# Mutations in a minibinder designed against hydroxymethylglutaryl-CoA reductase

The target is hydroxymethylglutaryl-CoA reductase from an Anaerolineae bacterium, possibly a single domain of the enzyme.

Target sequence: MAVPSFLLKKLYIKGSLKNTAQGFELALKNNLAPGSLIGLGPLKIDETEYPPSAVTMVTPQGEFKGDQVSSKSPLTFAMNTEVKIRVQGEPISEGTHHIVFSVLTREVGRIEFDLTDNLTP

Starting binder: LPGETPEQRRLRIERFLFATGVPPRAVEINRADLREALRRGEDPAEVYALHRRHSREIIDFFEAVMRSN

Co-folded model of the target and the binder:
């Protein structure tokens, strides 16, 4: 069963894409349903893929590396909570970017969705 | 279900509860999007067509959940 993509896009906090000292970050907020992440796929920005090992998820419960998420070590994404996705890599240019998420969930299997956001100074 | 471990049963129930909780929230989101698009002055024909398409997607998701349980 596939969750409608227009709903998945609502998880993304529009305008959250920004550069950091070690790369960039963006944020999701769960306004849909409580879920259990059991795997993180690569994050894609335009033509660049970032492996889970380059990702740190900052949650109310702590910081977790993307490659630490598994069925044995799931990450709970509770309703109305925000997760900051901190990515190690080169700074992202100003302007509009295409972002693709891929995650494996216990509840509905793999979900993938994409969106655009604008990085401003 | 017959032959199901307690852990398998809990997961099946969690999946069902997750999936049945999504359609009501999705309907609220779809209605809010419709209202906002009309408020912005977008073309009503296009806005309603999108709303109907998203409504179909919600229904299809719910039906898939029901078939798997």
């Amino acid at each position: 069963m596939a969750v409608p993509s227009f709903l998945l896009k609502k998880l993304y906090i529009k305008g959250s894409l920004k550069n950091t000292a070690q790369g960039f970050e963006l944020a999701l907020k769960n306004n849909l349903a409580p879920g259990s992440l059991i795997g993180l796929g690569p994050l894609k920005i335009d033509e660049t893929e970032y492996p889970p090992s380059a990702v740190t998820m900052v949650t109310p419960q702590g910081e977790f590396k993307g490659d630490q998420v598994s069925s044995k070590s799931p990450l709970t994404f509770a309703m109305n909570t925000e997760v900051k996705i901190r990515v190690q890599g080169e700074p992202i240019s100003e302007g509009t970017h295409h972002i693709v998420f891929s995650v494996l969930t216990r509840e509905v299997g793999r979900i993938e969705f994409d969106l655009t956001d604008n990085l401003t100074p | 279900l017959p032959g199901e471990t307690p852990e398998q049963r809990r997961l099946r129930i969690e999946r069902f509860l997750f999936a049945t909780g999504v359609p009501p929230r999705a309907v609220e989101i779809n209605r809010a999007d419709l209202r906002e698009a009309l408020r912005r002055g977008e073309d009503p024909a296009e806005v309603y067509a999108l709303h109907r398409r998203h409504s179909r997607e919600i229904i299809d998701f719910f039906e898939a959940v029901m078939r798997s349980n």

All structures and binding effects described here are computed, and none is measured.

## 1. Ile29His/Phe61Ile

Ile29His/Phe61Ile is predicted to destabilize the complex severely, so the starting binder remains the working design. Binder Ile29, in helix 1, originally packs against target Leu7 and Lys10, while Phe61, in helix 2, covers target Met1 through Pro4. The mutant cannot be placed reliably on the target. Histidine is more polar than isoleucine, and isoleucine lacks phenylalanine's broad face, so either mutation could weaken hydrophobic packing.

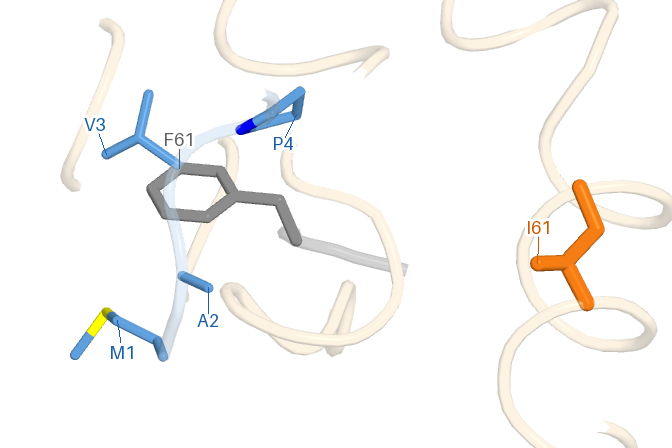
Phe61Ile is superposed on the earlier pose beside target Met1 to Pro4, with the old side chain gray, the new one orange and target residues blue. These views use one predicted model apiece and draw its polar contacts as dashes; the text follows the consensus of the predictions, so the two can differ.

## 2. Arg15Lys/Arg25Phe/Glu57Arg

The Arg15Lys/Arg25Phe/Glu57Arg mutant is predicted to bind far worse and is dropped. In the working design, Arg15 lies against target Glu107, Arg25 packs on target Leu32 and hydrogen-bonds to its backbone, and Glu57 rests on target Pro4. No dependable pose emerges for the mutant. Phenylalanine cannot supply that hydrogen bond, although the shorter side chain at 15 and reversed charge at 57 may also matter.

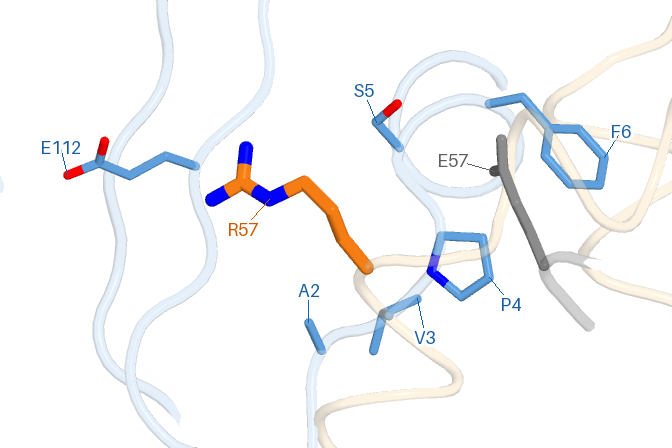
Glu57Arg is superposed on the earlier pose near target Pro4, Ser5 and Phe6.

## 3. Phe16Arg/Pro23Phe

The Phe16Arg/Pro23Phe mutant outperforms the working design in computed binding and replaces it. Neither helix 1 position contacts the target consistently, before or after, but binder Phe61 gains packing against target Val108. The benefit is probably indirect: removing a proline may regularize the helix, and arginine suits solvent better than phenylalanine. The two contributions cannot be separated.

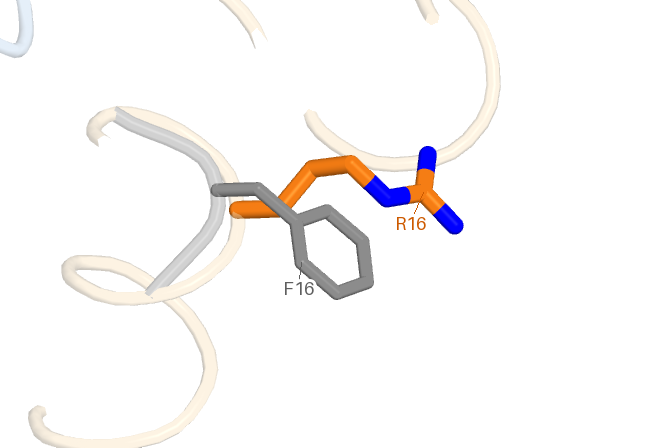
Phe16Arg is shown, with no target residue near enough to draw.

## 4. Val22Ile/Asp33Ser/Phe61Gly

Val22Ile/Asp33Ser/Phe61Gly appears to hurt modelled binding greatly and is not retained. The larger Ile22 turns glancing contacts with target Leu7, Leu32 and Ala33 into packing. However, Ser33 loses the aspartate's salt bridge to target Lys10, and Gly61 only grazes target Ala2 where the ring covered Ala2, Val3, Pro4 and Val108. Binder Val65 also leaves target Met1. These losses presumably outweigh any gain at 22.

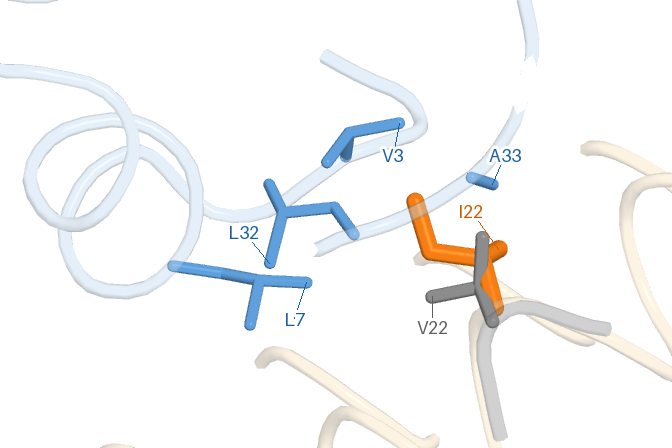
Val22Ile is shown among target Val3, Leu7, Leu32 and Ala33.

## 5. Phe18Gln/Asp33Gln/Phe61Leu

For Phe18Gln/Asp33Gln/Phe61Leu, the prediction is a much less stable complex, and the working design stands. The mutations remove the Phe18 ring from target Ala33, Glu107 and Val108, neutralize the partner of target Lys10, and shrink the side chain over target Ala2 to Pro4. The mutant's placement is uncertain, plausibly because three anchors are weakened together.

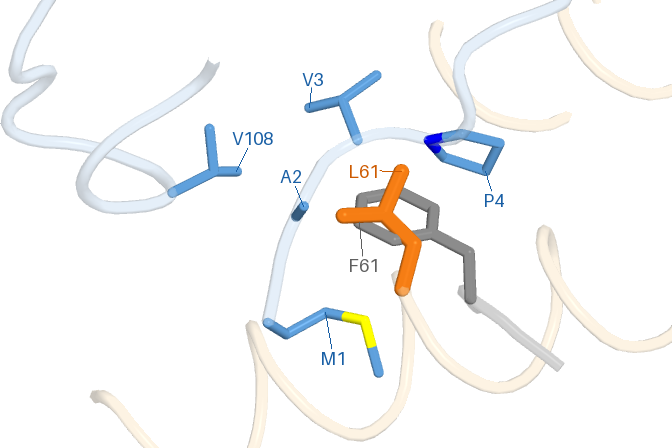
Phe61Leu is shown with target Met1 to Pro4 and Val108.

## 6. Arg15Glu/Phe18Leu/Ser68Asn

The Arg15Glu/Phe18Leu/Ser68Asn mutant is expected to bind far more weakly and is set aside. Arg15 previously packs on target Met1 and Glu107 and hydrogen-bonds to the Glu107 backbone. Neither Glu15 nor Leu18 keeps a stable target contact, and binder Leu11 loses target Arg106. Position 68 only brushes target Met1 in either form. Repulsion from Glu107 and loss of the ring may together release this end of helix 1.

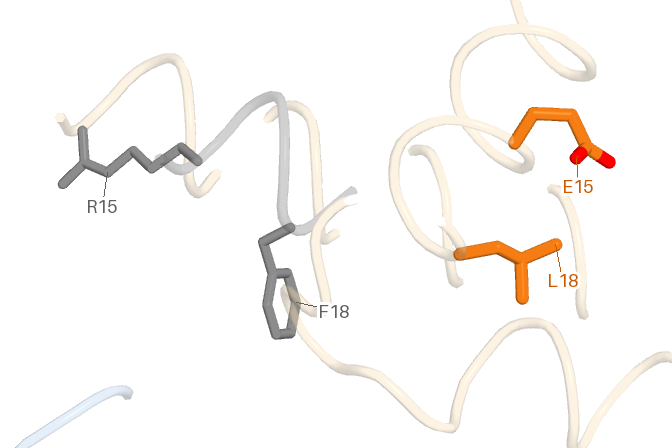
Phe18Leu and Arg15Glu are shown with the old binder superposed on the new pose and no target residue within drawing range.

## 7. Asp33Ser/Glu57Leu/Phe61Tyr

Predicted binding of Asp33Ser/Glu57Leu/Phe61Tyr falls far below that of the working design, which is kept. Ser33 holds target Lys10 by a hydrogen bond in place of the salt bridge, and position 57 shifts from target Pro4 to Phe6. Tyr61 covers target Met1 to Pro4 but not Val108, perhaps because its hydroxyl suits that nonpolar neighbor poorly. Binder Leu11 loses target Arg106 and Arg15 loses its backbone hydrogen bond, suggesting a wider displacement.

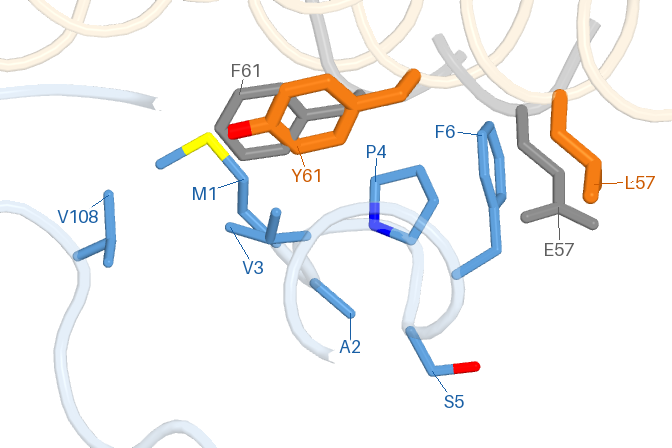
Phe61Tyr and Glu57Leu are shown with target Met1 to Phe6 and Val108.

## 8. Gly21Tyr/Ala26Met/His54Phe

Gly21Tyr/Ala26Met/His54Phe seems to impair computed binding, less drastically, and is not adopted. Met26 and Phe54 keep their predecessors' contacts with target Leu7 and Phe6, respectively, while Tyr21 loses the glycine's faint contact with target Leu32. Binder Val22 gains target Ala33, but the Leu11 contact with target Arg106 and the Arg15 hydrogen bond disappear. The added bulk may nudge helix 1 away from that target loop.

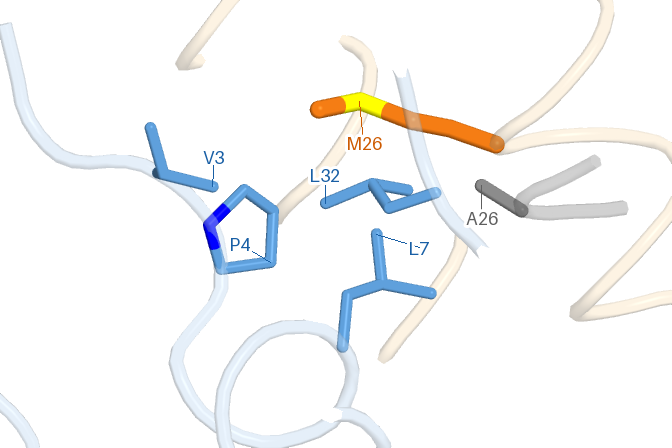
Ala26Met is shown near target Val3, Pro4, Leu7 and Leu32.

## 9. Ala26Gly/Arg31Asn/Tyr48Phe

Ala26Gly/Arg31Asn/Tyr48Phe strongly destabilizes the predicted complex and is discarded. Only Ala26 has a steady contact beforehand, with target Leu7, and the mutant has no well-defined pose. Contacts alone do not explain so large a loss. Glycine and asparagine both favor helices less than the residues they replace, so their combination may unsettle helix 1.

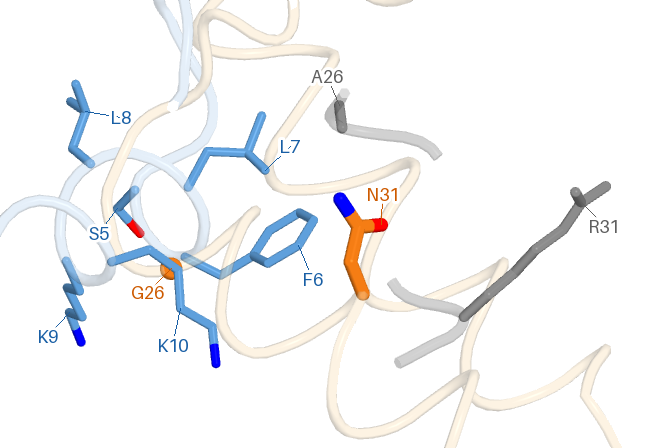
Ala26Gly and Arg31Asn are superposed on the earlier pose near target Ser5 to Lys10.

## 10. Arg16Phe/Val47Ala

The Arg16Phe/Val47Ala mutant binds much worse in the prediction, so Arg16 and Val47 stay. The restored Phe16 reaches target Glu107, and binder Thr20 gains target Pro34. Meanwhile Leu11 loses target Arg106, Phe18 loses target Ala33, and the Arg15 hydrogen bond breaks. Helix 1 appears to settle differently, though Val47Ala, which makes no steady target contact, could contribute through the binder's own packing.

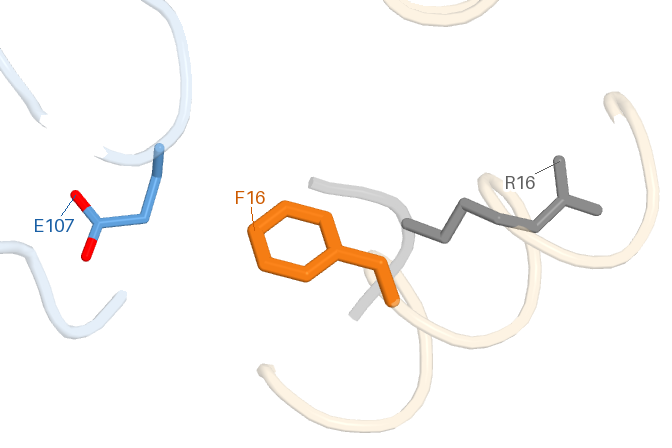
Arg16Phe is shown beside target Glu107.

## 11. Gln8Glu/Ala26Gly/Tyr48Glu

Gln8Glu/Ala26Gly/Tyr48Glu surpasses the working design in predicted binding and takes its place. Positions 8 and 48 have no lasting target contact in either design, and Gly26 only skims target Leu7, where alanine packed. The contacts therefore leave the gain unexplained, although the glutamates might complement the binder's many arginines. Glycine at 26 is evidently tolerated here, which suggests that mutant 9 suffers from its other mutations or their combination with it.

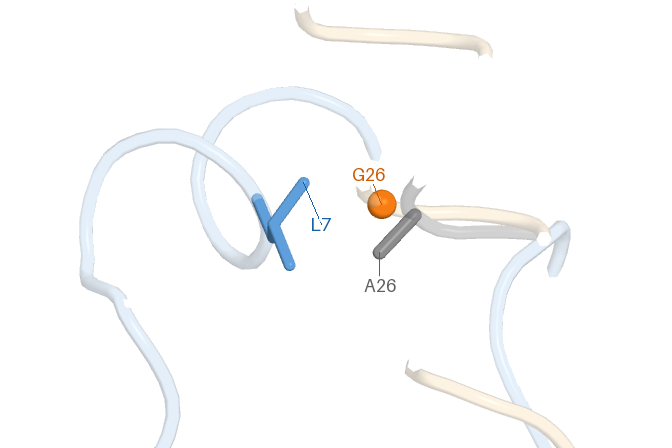
Ala26Gly is shown beside target Leu7.

## 12. Arg25Lys/Glu57Ile

Arg25Lys/Glu57Ile appears highly damaging to modelled binding and is not carried forward. Arg25 and Glu57 previously pack on target Leu32 and Pro4, respectively, and the mutant finds no convincing pose. Lysine keeps the charge but lacks arginine's flat guanidinium group, while branched isoleucine may fit less well than flexible glutamate. Either could be responsible.

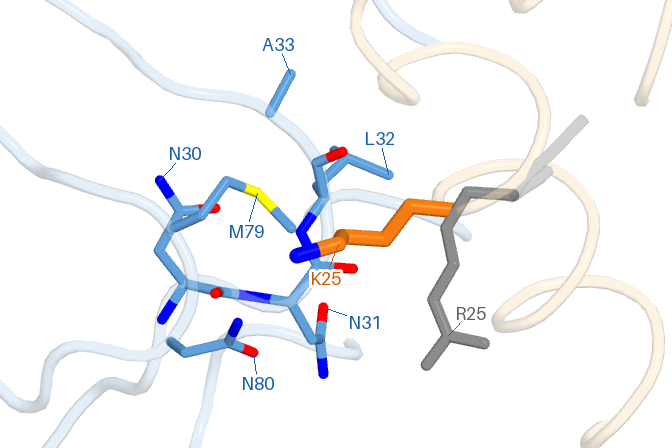
Arg25Lys is superposed on the earlier pose near target Asn31, Leu32 and Ala33.

## 13. Gly21Arg/Arg31Thr

The computed outcome of Gly21Arg/Arg31Thr is a greatly destabilized complex, leaving the working design unchanged. Gly21 sits at the edge of target Leu32, Arg31 has no regular target partner, and the mutant's position is unresolved. Arginine may be too large for position 21, or threonine may weaken helix 1.

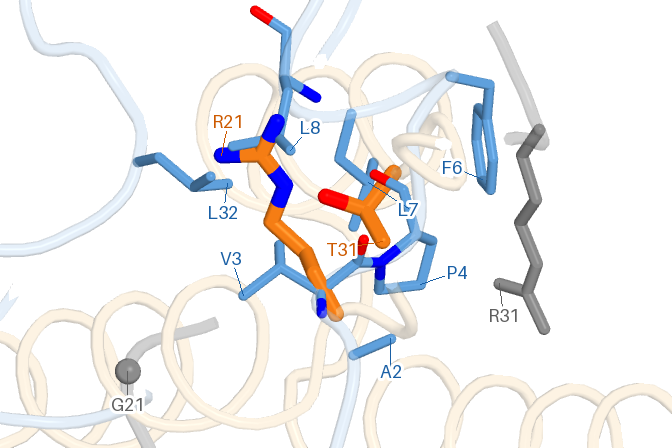
Gly21Arg and Arg31Thr are superposed on the earlier pose near target Phe6, Leu7 and Leu32.

## 14. Gly21Arg/Arg31Thr/His51Gln

The Gly21Arg/Arg31Thr/His51Gln mutant is predicted to bind far worse than the working design and is dropped. His51, in helix 2, has no consistent target contact to lose, and again no reliable pose results. Glutamine there does not rescue the pair tested in mutant 13.

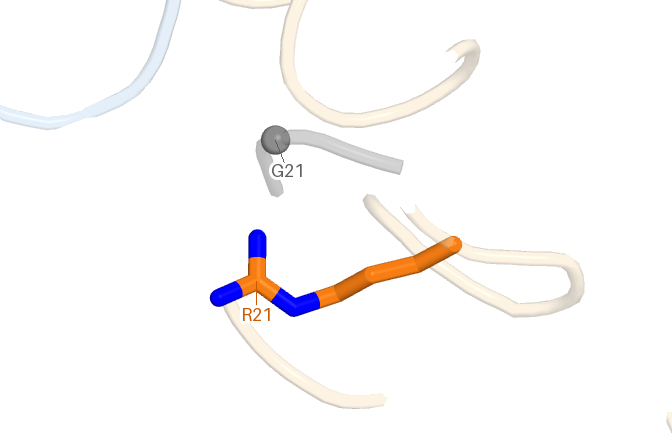
Gly21Arg is superposed on the earlier pose, with no target residue close enough to appear.

## 15. Leu1Pro/Gly21Arg/Arg31Thr

Leu1Pro/Gly21Arg/Arg31Thr greatly underperforms the working design in computed binding and is not kept. Binder Leu1 lies in the terminal loop without steady target contact, and the mutant again lacks a clear placement. The shared pair at 21 and 31 is the likely cause, as it produces a large loss by itself.

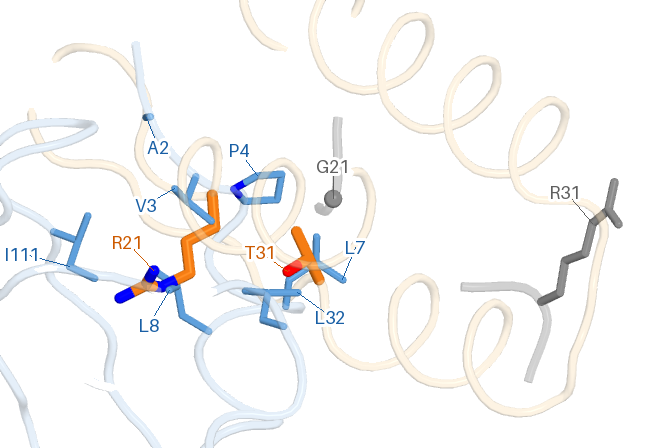
Gly21Arg and Arg31Thr are superposed on the earlier pose near target Val3, Leu7 and Leu32.

## 16. Gly21Gln/Glu57Leu/Phe61Leu

Gly21Gln/Glu57Leu/Phe61Leu seems to reduce predicted binding sharply, and the working design is retained. Gln21 packs on target Pro34 instead of grazing Leu32, and Leu57 maintains the contact with target Pro4. Leu61 keeps target Met1, Val3 and Pro4 but loses Ala2 and Val108, while binder Asn30 loses target Phe6. Leucine probably cannot span the patch that phenylalanine covers, although its effect is not isolated.

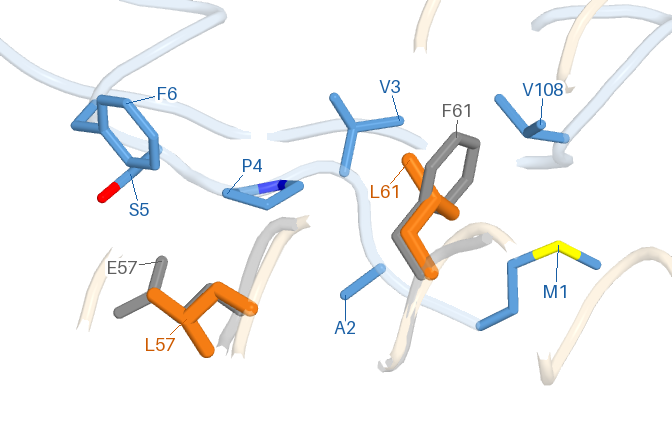
Phe61Leu and Glu57Leu are shown with target Met1 to Phe6 and Val108.

## 17. Glu14Ala/Glu57Tyr/Ala64His

Glu14Ala/Glu57Tyr/Ala64His is expected to destabilize the complex severely and is discarded. Alanine removes a negative charge close to target Glu107, which should in principle help, yet no credible pose emerges. Tyr57 and His64 introduce rings where glutamate and alanine packed on target Pro4 and Met1, so crowding could mask any electrostatic benefit.

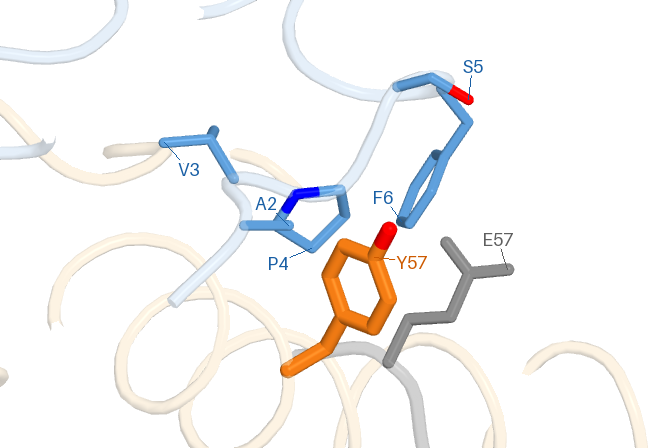
Glu57Tyr is superposed on the earlier pose beside target Ala2 to Phe6.

## 18. Glu14Tyr/Arg25Gly/Ile29Glu

The Glu14Tyr/Arg25Gly/Ile29Glu mutant is modelled as binding far worse and is set aside. Tyr14 removes the like charge near target Glu107, but Gly25 has no side chain to cover target Leu32. Glu29 puts a carboxylate where isoleucine packed on target Leu7 and Lys10. The binder's placement becomes uncertain, and any attraction to Lys10 apparently cannot offset the lost nonpolar surface.

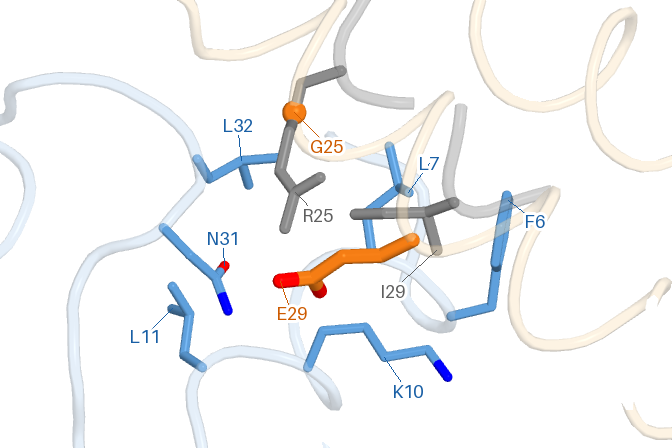
Ile29Glu and Arg25Gly are superposed on the earlier pose near target Leu7, Lys10 and Leu32.

## 19. Leu1Asn/Ala32Glu/His54Lys

Computed binding of Leu1Asn/Ala32Glu/His54Lys lags far behind the working design, which stands. Of the three original residues, only His54 steadily contacts the target, at Phe6, and the mutant yields no trustworthy pose. A flexible, charged lysine may be a poor substitute for a ring against Phe6, though the other mutations could act indirectly.

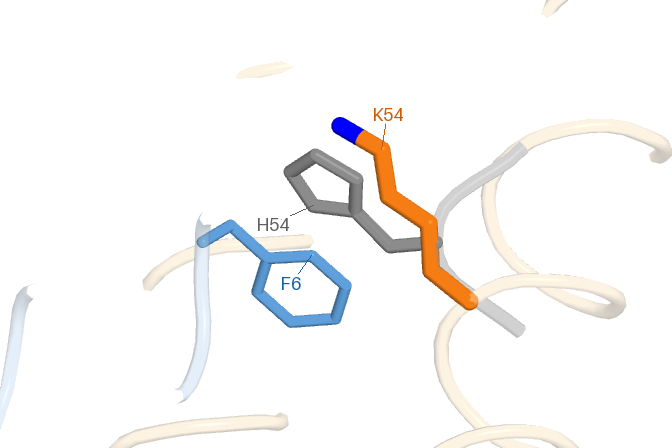
His54Lys is shown beside target Phe6.

## Final design and what the target favors

The best design is mutant 11, which carries Gln8Glu/Phe16Arg/Pro23Phe/Ala26Gly/Tyr48Glu relative to the start. It is predicted to bind far better than the starting binder, with a confidently modelled interface.

Final binder: LPGETPEERRLRIERRLFATGVFPRGVEINRADLREALRRGEDPAEVEALHRRHSREIIDFFEAVMRSN

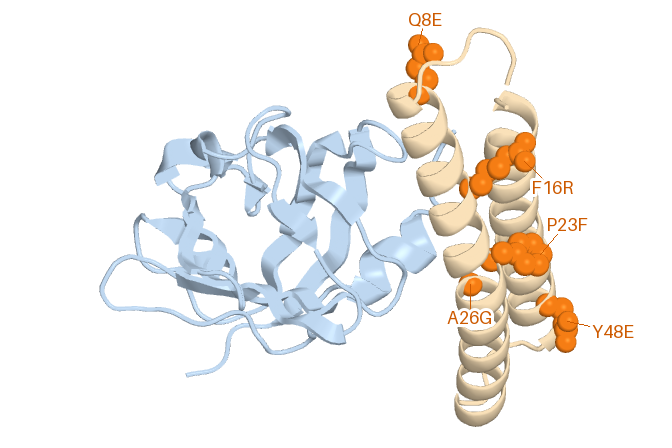
The final complex is shown with the target pale blue, the binder pale orange and side chains that differ from the start as orange spheres.

The predictions favor a largely hydrophobic interface built around two binder phenylalanines. Phe61 covers target Met1 to Pro4 and Val108, while Phe18 meets target Val3, Ala33, Glu107 and Val108. Target Phe6 is enclosed by binder Asn30, His54 and Ile58, and target Leu7 is met by nonpolar Ile29. Binder Val22 and the long Arg25 side chain cover target Leu32, Leu11 rests on target Arg106, and the compact Ala64 and Val65 meet target Met1.

At the edges, the predictions favor aspartate at binder position 33 for the salt bridge to target Lys10, arginine at 15 for the hydrogen bond to the target Glu107 backbone, and glutamate at 57 against target Pro4. Binder Glu14 remains near the like-charged Glu107, and neither mutant that replaces it improves.

The predictions argue against replacing either phenylalanine, putting polar residues at 29, adding bulk at 21, or substituting Arg25, Arg31 or Glu57. Every mutant combines mutations, so these single-position preferences are inferences. Both predicted gains come from mutants that keep the main contact residues and chiefly alter positions outside the interface.